# A nanobody against a Faecalicoccus nucleotidyltransferase family protein

Target, a nucleotidyltransferase family protein from Faecalicoccus: MNKSKQIYTLDEIKQIASSVFSQYPTIQSAYLFGSYARCEATPNSDLDFLIQLVDDEFITLKKSFIVDVDLEDAFHKQVDVLTNRDLLKLRSKNIEREMILIYESLSDE

Starting nanobody (VHH): QVQLQESGGGLVQAGGSLRLSCAASGRTDNIILMGWFRQAPGKEREFVAAIDRTPGSTNYADSVKGRFTISRDNAKNTVYLQMNSLKPEDTAVYYCAAFYRPPGGPARKYWGQGTQVTVSS

Computed backbone of the complex, before any changes:
Amino acid sequence: MNKSKQIYTLDEIKQIASSVFSQYPTIQSAYLFGSYARCEATPNSDLDFLIQLVDDEFITLKKSFIVDVDLEDAFHKQVDVLTNRDLLKLRSKNIEREMILIYESLSDE
Amino acid sequence: QVQLQESGGGLVQAGGSLRLSCAASGRTDNIILMGWFRQAPGKEREFVAAIDRTPGSTNYADSVKGRFTISRDNAKNTVYLQMNSLKPEDTAVYYCAAFYRPPGGPARKYWGQGTQVTVSS
């Protein structure tokens, strides 16, 4: 897989990521975190996403894996996808402080 | 930290069968899921099949369901993809992938280098 050296803007990230996330009805919203969210990205920086699932449902590990791969193919960059469950296990407050909402499903309120 | 080596690809006539293998080495204790993706020339990479550590816990793309079977040999840290009733549209480079979860950290992905499967009509 060929990786892009492009540094994406927030607007580009929102547009590309939304085209992927909208294919998965279980994804309620998604956030960007990491170097892109801190405005510290370099050409080799990964894209880091946190996805939130619809109430009372946990995306399976296999679905998270598929979403991760679809994002890598769309951005041509290495991507890391966390869920709310992953964030709780990490017990990291830094991600919550820096994360930026980039996608929200219109179908879930 | 994890290395994946695919094998078993090749040229086969439509209707035939192939068995792919993917051997994992390195820090394999934290591999929680292994699977297969494929990419045909000029197309997006697509999911094929995945298996986790729980016996019988498998998932398949609709396009291969009923024809492909994924299995795992935990003693060998090896995953197999049995491909039956092969069609020309199954022609692709097949990539093994491992989903690795270190203690207290986010999951990471490791990829093999790929093995070519060519199905002639």

The site centres on a target helix running from L61 to D73. Its exposed F65 lies among nanobody residues L33, F37, A97, F99 and K109, while the nanobody's F47 covers target I66 and its W111 covers target V69. Salt bridges surround this hydrophobic patch, joining nanobody D52 to target K62, R45 to target D73, R101 to target D86, and K109 to target D68 and E72.

Residues are numbered sequentially along each chain, not by an antibody scheme. All structures and binding outcomes here come from computation, not measurement. Each variant is built from, and compared with, the best design so far, called the reference.

## CDR3 between the target's helix and strand

The first variant combines G104→W and P106→L in CDR3 and is predicted to bind worse. In the reference, G104 only brushes target L90, and P106 only brushes target D80. With larger side chains at both positions the nanobody cannot be placed reliably. Replacing a glycine and a proline together may change the loop's shape, but the two effects cannot be separated here.

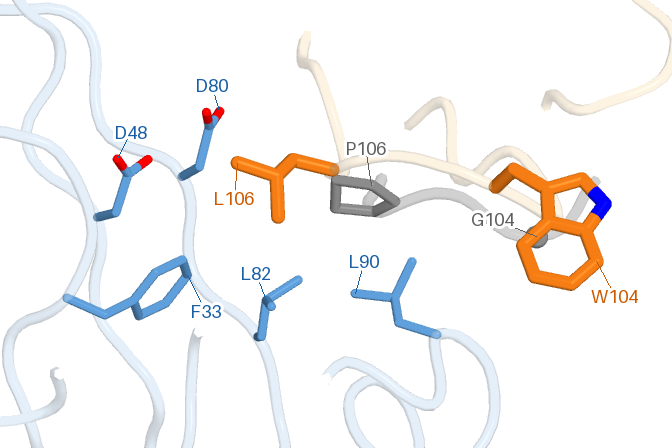
G104→W and P106→L near target D80, L82 and L90, with old side chains in gray, new ones in orange and target residues in blue. Throughout, dashed lines are the polar contacts of just the one model drawn; the description keeps to bonds found in a majority of the models.

A107→T with K109→V ranks better. A107 hardly reaches target D80, whereas threonine hydrogen-bonds to target D68 and the backbone of V81, linking helix and strand. Valine gives up the lysine's salt bridges and its bond to the backbone of target V79, and rests against target F65 and V69.

The pose also shifts: nanobody F99 gains target S64 and D68, while target K62 leaves nanobody L33, A50 and D52 for F47. The new hydrogen bonds and nonpolar contact plausibly outweigh the lost charge pairs, though neither substitution can be credited alone. Both pass into the new reference.

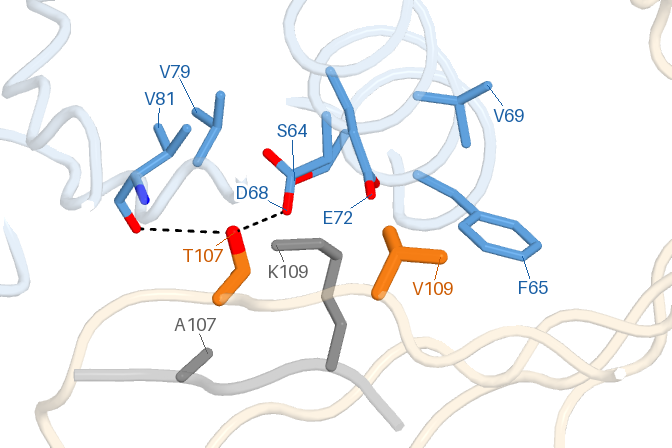
A107→T and K109→V with target F65, D68, V69, E72 and V81.

T107→I is predicted to destabilize the complex severely. Isoleucine is β-branched like threonine but lacks the hydroxyl for hydrogen bonding to target D68 and the V81 backbone, and no dependable binding mode emerges. The likely problem is a larger, nonpolar group facing polar atoms that need a partner.

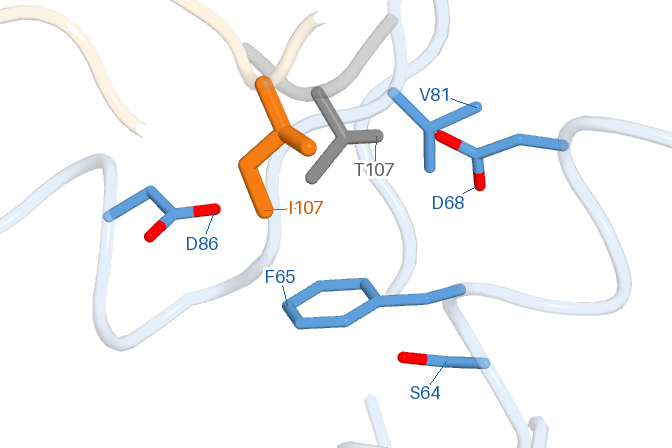
T107→I beside target S64, F65, D68 and V81.

Next door, R108→Y is predicted to bind far worse. The arginine forms a salt bridge with target D46 and lies along target Q78. Tyrosine cannot supply that charge, which may be why the variant finds no well-defined position on the target.

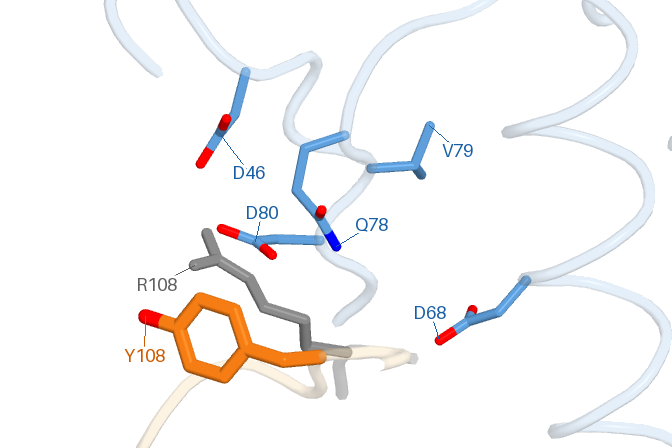
R108→Y laid onto the reference pose, with target D46, Q78 and D80.

Combining T107→H with R108→Y ranks worse. Histidine keeps the hydrogen bond to the backbone of target V81 but loses the one to D68. Tyrosine leans on target Q78 and D80, without the salt bridge to D46. Weaker pairing with the target's acids fits the decline, although the contacts do not explain why this pair fares less badly than R108→Y alone.

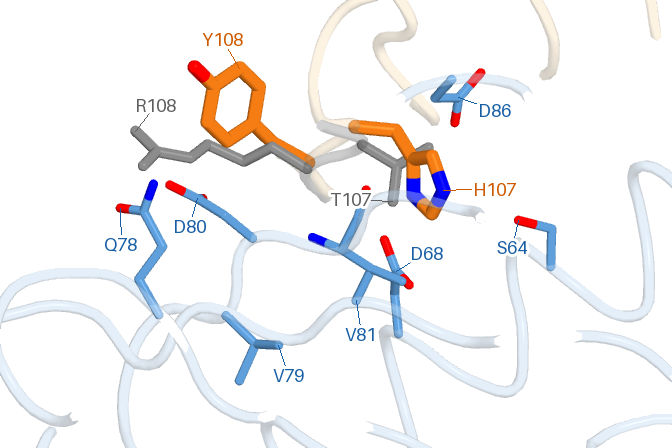
T107→H and R108→Y with target D68, Q78, D80 and V81.

V109→P is predicted to be very harmful. Valine sits against target F65 and V69, and with proline the model settles on no convincing complex. Proline is also small and nonpolar, so the trouble probably lies in the backbone, where its ring restricts the geometry and removes the amide hydrogen.

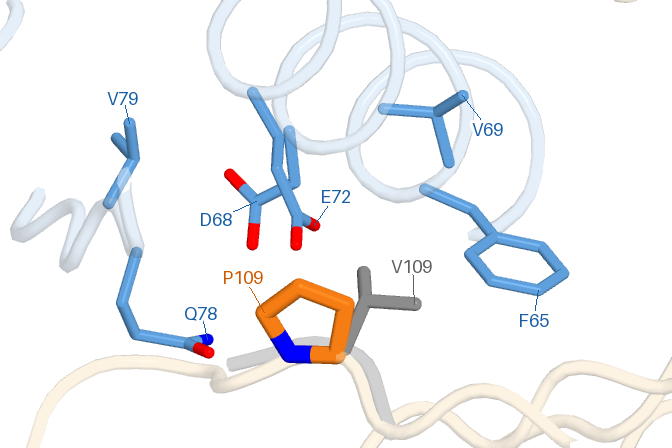
V109→P overlaid on the reference pose, near target F65, V69 and Q78.

## CDR2 and CDR3 along the helix

In CDR2, D52→Y ranks far worse. Since the pose shifted, the aspartate has only a glancing contact with target L61. An aromatic ring might seem a good partner for that leucine, but the variant's placement becomes uncertain, perhaps because there is no room for so bulky and rigid a group.

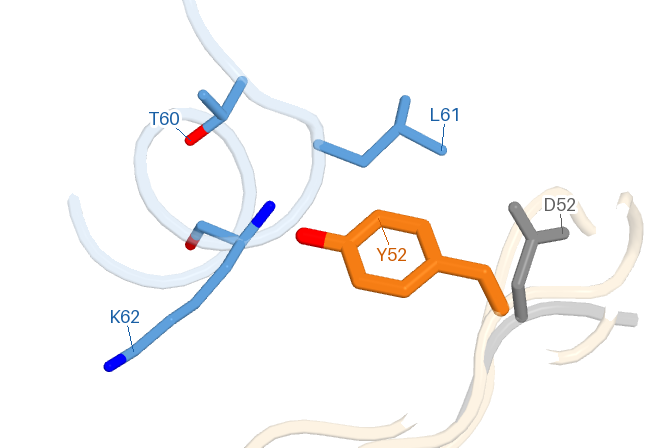
D52→Y laid onto the reference pose, beside target T60, L61 and K62.

D52→E together with F99→H is predicted to bind far better. Glutamate, one methylene longer than aspartate, now rests against target L61. Histidine keeps the phenylalanine's contacts with target S64 and F65, and turns plain contact with target D68 into a hydrogen bond. Nanobody W111 loses touch with target M1.

A polar ring should suit a spot where a hydrophobic patch meets a carboxylate, but the gain may come from either substitution or both. This variant becomes the reference.

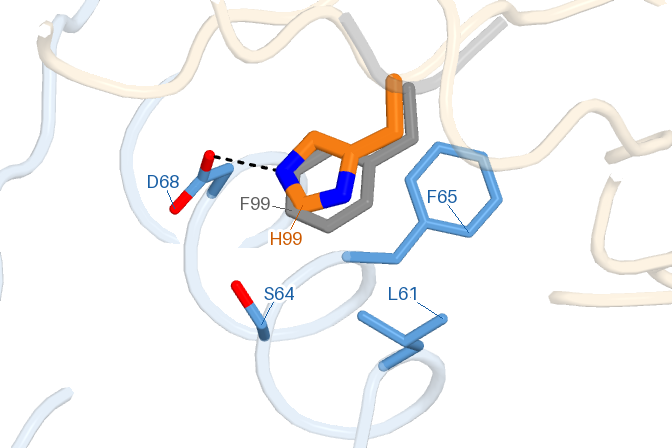
F99→H with target L61, S64, F65 and D68.

## CDR3 against the strand

R108→H is predicted to destabilize the complex greatly. In the current reference, arginine forms salt bridges with target D46 and D80. Histidine stays against target Q78 and hydrogen-bonds to D80, but the salt bridges are gone. Being shorter and mostly neutral, it seems a poor substitute between these acids.

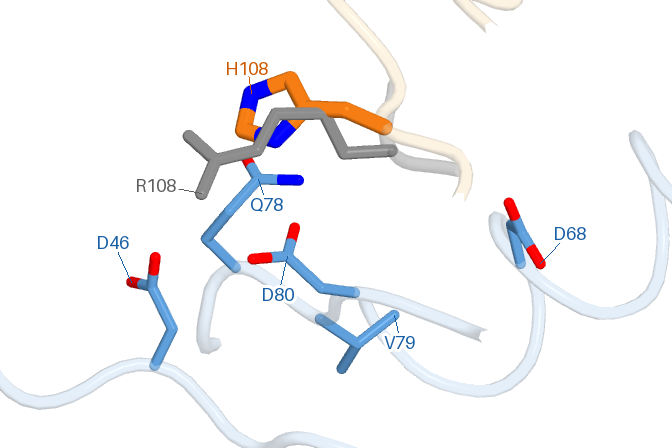
R108→H among target D46, Q78 and D80.

P106→L, now on its own, is predicted to be harmless but no help, so the reference keeps proline. Leucine covers the same target residues, D80, V81 and L82, while a backbone hydrogen bond from nanobody V109 to target Q78 is lost. This tolerance casts suspicion on G104→W in the first variant, although the surrounding sequence and pose have changed since then.

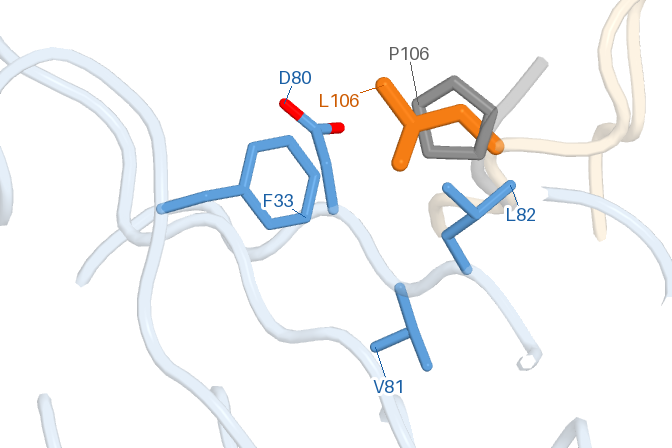
P106→L next to target F33, D80, V81 and L82.

## Around target F65 and the rim of the site

G35→I in CDR1 with N59→G in CDR2 is predicted to bind much worse. G35 lies just within reach of target F65, and N59 lies against target K62. The variant has no trustworthy pose to inspect. Isoleucine may crowd the space around the phenylalanine, while glycine removes the side chain that meets the lysine, and either could be responsible.

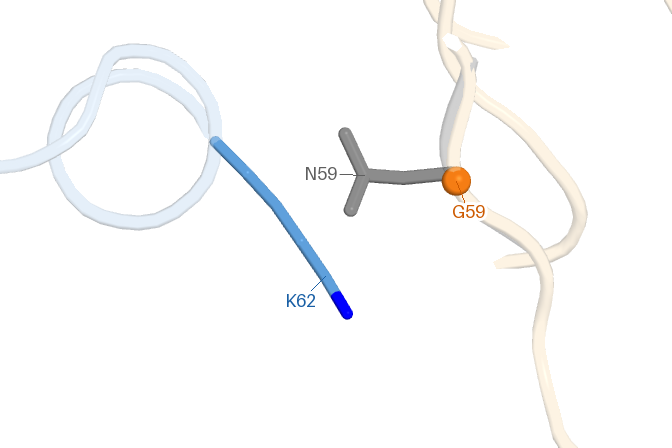
N59→G superposed on the reference pose, with target K62.

G35→S with T107→E also ranks far worse. In the reference, T107 hydrogen-bonds to target D68 and holds the backbone of V81 through both its side chain and its main chain. The variant cannot be positioned with confidence. Glutamate would bring a negative charge close to target D68, a plausible cause, though even a small serine near target F65 may contribute.

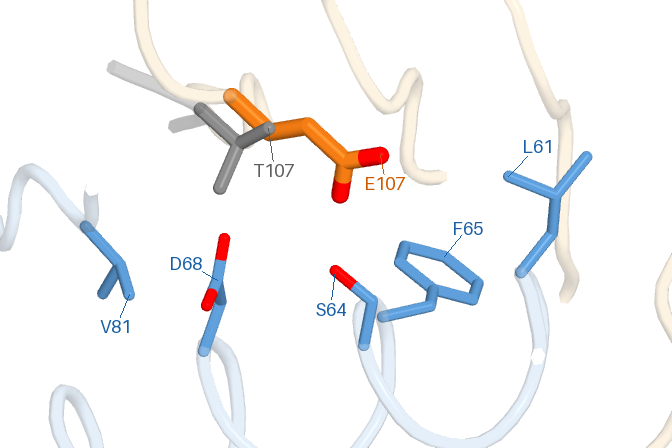
T107→E laid onto the reference pose, near target S64, F65, D68 and V81.

The pair G35→Q and P106→R is predicted to be very harmful. The glycine's light touch on target F65 and the proline's seat on target D80, V81 and L82 give way to an unresolved arrangement. Since position 106 accepts leucine, crowding by glutamine is a reasonable suspect, but tolerating leucine need not mean tolerating a long, charged arginine.

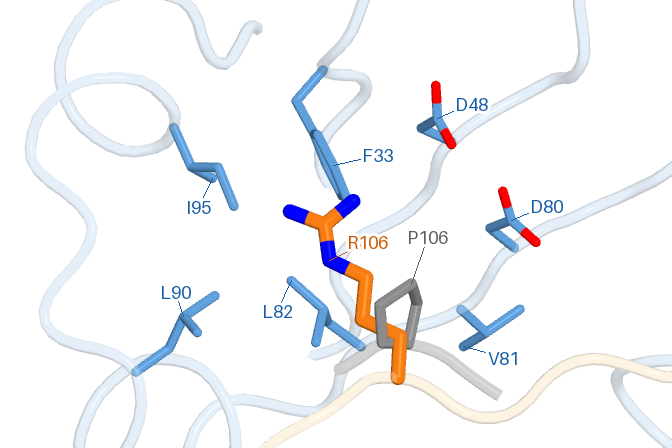
P106→R overlaid on the reference pose, with target F33, D48, D80, V81 and L82.

R101→I ranks about the same as the reference and is not kept. The arginine, paired with target D86 in the starting design, has no lasting partner by this stage. Isoleucine just grazes target L61, and nanobody I32 settles against that leucine too. Apparently little is lost and little gained.

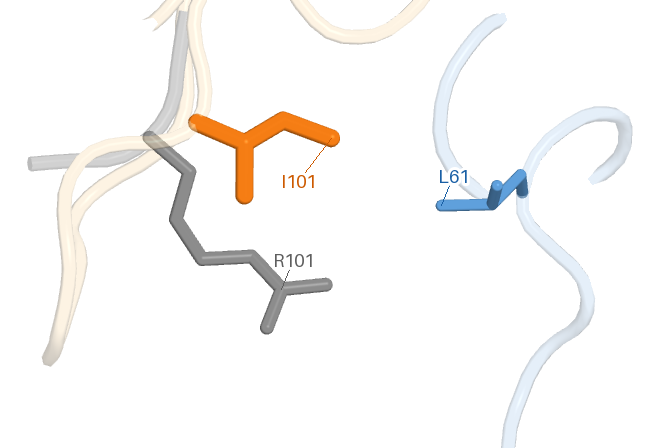
R101→I beside target L61.

G105→W with R108→T is predicted to bind far worse. Glycine skims target L82 and D86, and tryptophan, for all its size, only skims L82. Threonine hydrogen-bonds to target D80 but loses the arginine's salt bridges and its contact with Q78. The backbone bond from nanobody V109 to target Q78 also goes. The loss of charge echoes R108→H, though tryptophan may add a cost of its own.

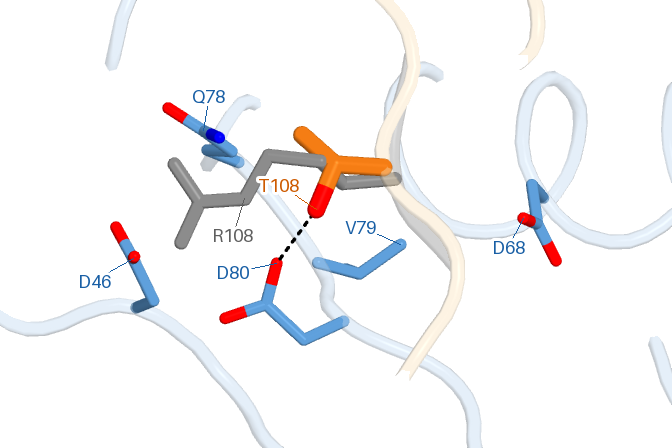
R108→T with target D46, Q78 and D80.

G35→E with R108→G is predicted to destabilize the complex heavily. No reliable structure results, so the reasoning rests on the old contacts. Glycine leaves nothing to pair with target D46 and D80, and glutamate would put bulk and charge next to target F65. Both look unfavorable, and their shares are unknown.

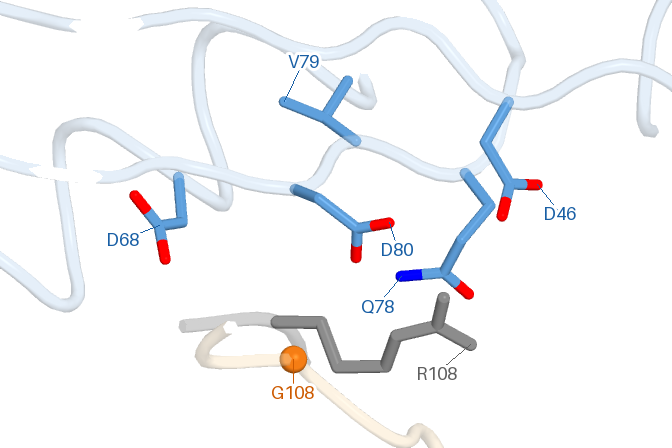
R108→G superposed on the reference pose, near target D46, Q78 and D80.

I32→L with V109→L ranks worse. Leucine 32 makes fuller contact with target L61 than isoleucine does. Leucine 109 keeps the valine's contacts with target F65, V69 and Q78, and also reaches target D68 and E72. The added contacts do not readily explain the decline; one possibility is that the larger side chain shields those carboxylates from water without offering a hydrogen bond.

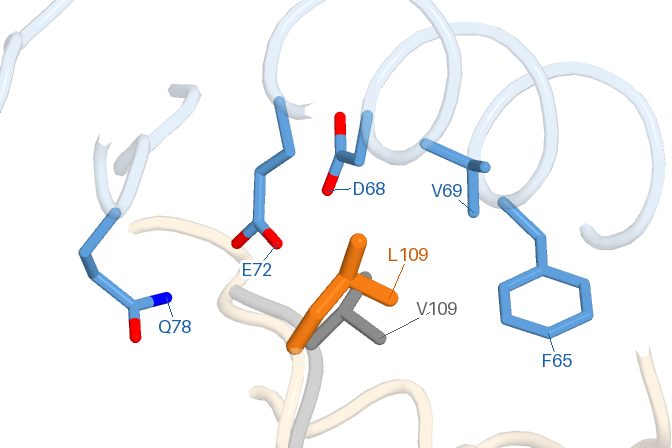
V109→L with target F65, D68, V69, E72 and Q78.

R101→Q is predicted to stabilize the complex. Where arginine has no stable contact, glutamine hydrogen-bonds to target D86, and nanobody W111 regains target M1. Because isoleucine here makes no real difference, the benefit probably comes from a polar group of suitable reach more than from removing the arginine. The substitution is carried forward.

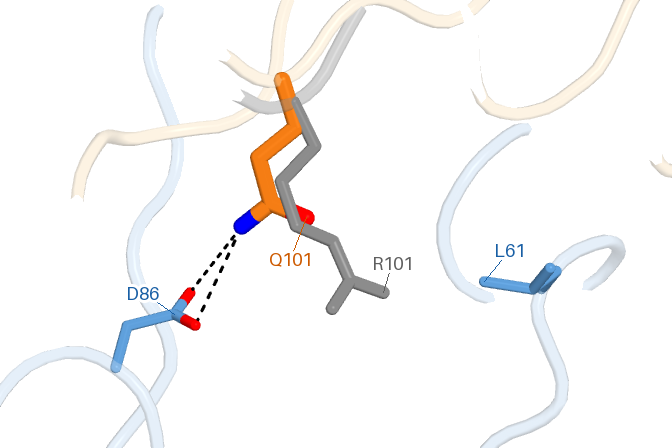
R101→Q with target L61 and D86.

## The whole interface

The best design carries D52→E, F99→H, R101→Q, A107→T and K109→V. It is predicted to bind far better than the starting nanobody, and its interface is modelled with confidence.

Its sequence: QVQLQESGGGLVQAGGSLRLSCAASGRTDNIILMGWFRQAPGKEREFVAAIERTPGSTNYADSVKGRFTISRDNAKNTVYLQMNSLKPEDTAVYYCAAHYQPPGGPTRVYWGQGTQVTVSS

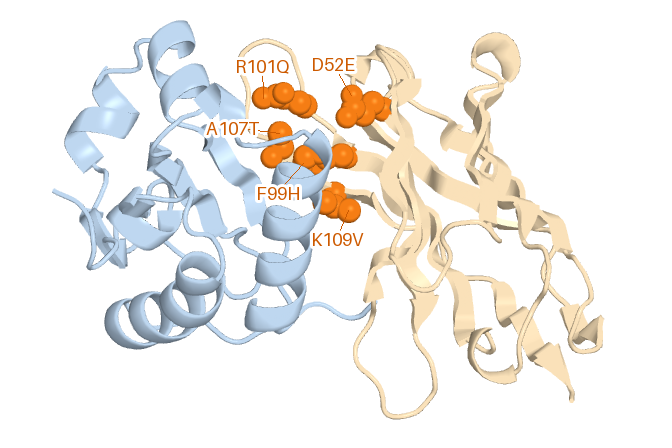
The whole final complex, with the target in pale blue, the nanobody in pale orange and side chains that differ from the start as orange spheres.

## What this target wants from a binder

The predictions favor a hydrophobic cover for the target helix. Nanobody L33, F37, F47, A97, V109 and W111 together enclose target L61, F65, I66 and V69. At the margins, nanobody E52 meets target L61, N59 meets target K62 and R45 pairs with target D73. Many of these positions are never varied, so their roles rest on the modelled structure alone.

Beside that patch, the predictions favor hydrogen-bond donors and positive charge facing the target's acids. Histidine at nanobody position 99 and threonine at 107 both engage target D68, and the threonine also ties CDR3 to the strand at target V81. Glutamine at 101 reaches target D86. Arginine at 108 spans target D46 and D80, and every variant that replaces it ranks worse. On either side of the threonine and arginine, nonpolar residues suit the loop: proline or leucine at 106, and a compact valine at 109.

The predictions disfavor isoleucine at nanobody position 107, proline at 109 and tyrosine at 52. Evidence from paired substitutions, which is less certain, also argues against an acid at 107, leucine at 109, tryptophan at 104 or 105, and replacing the glycine at 35. Extra bulk or contact is not enough on this surface; the favored side chains match the polarity of the target atoms they face.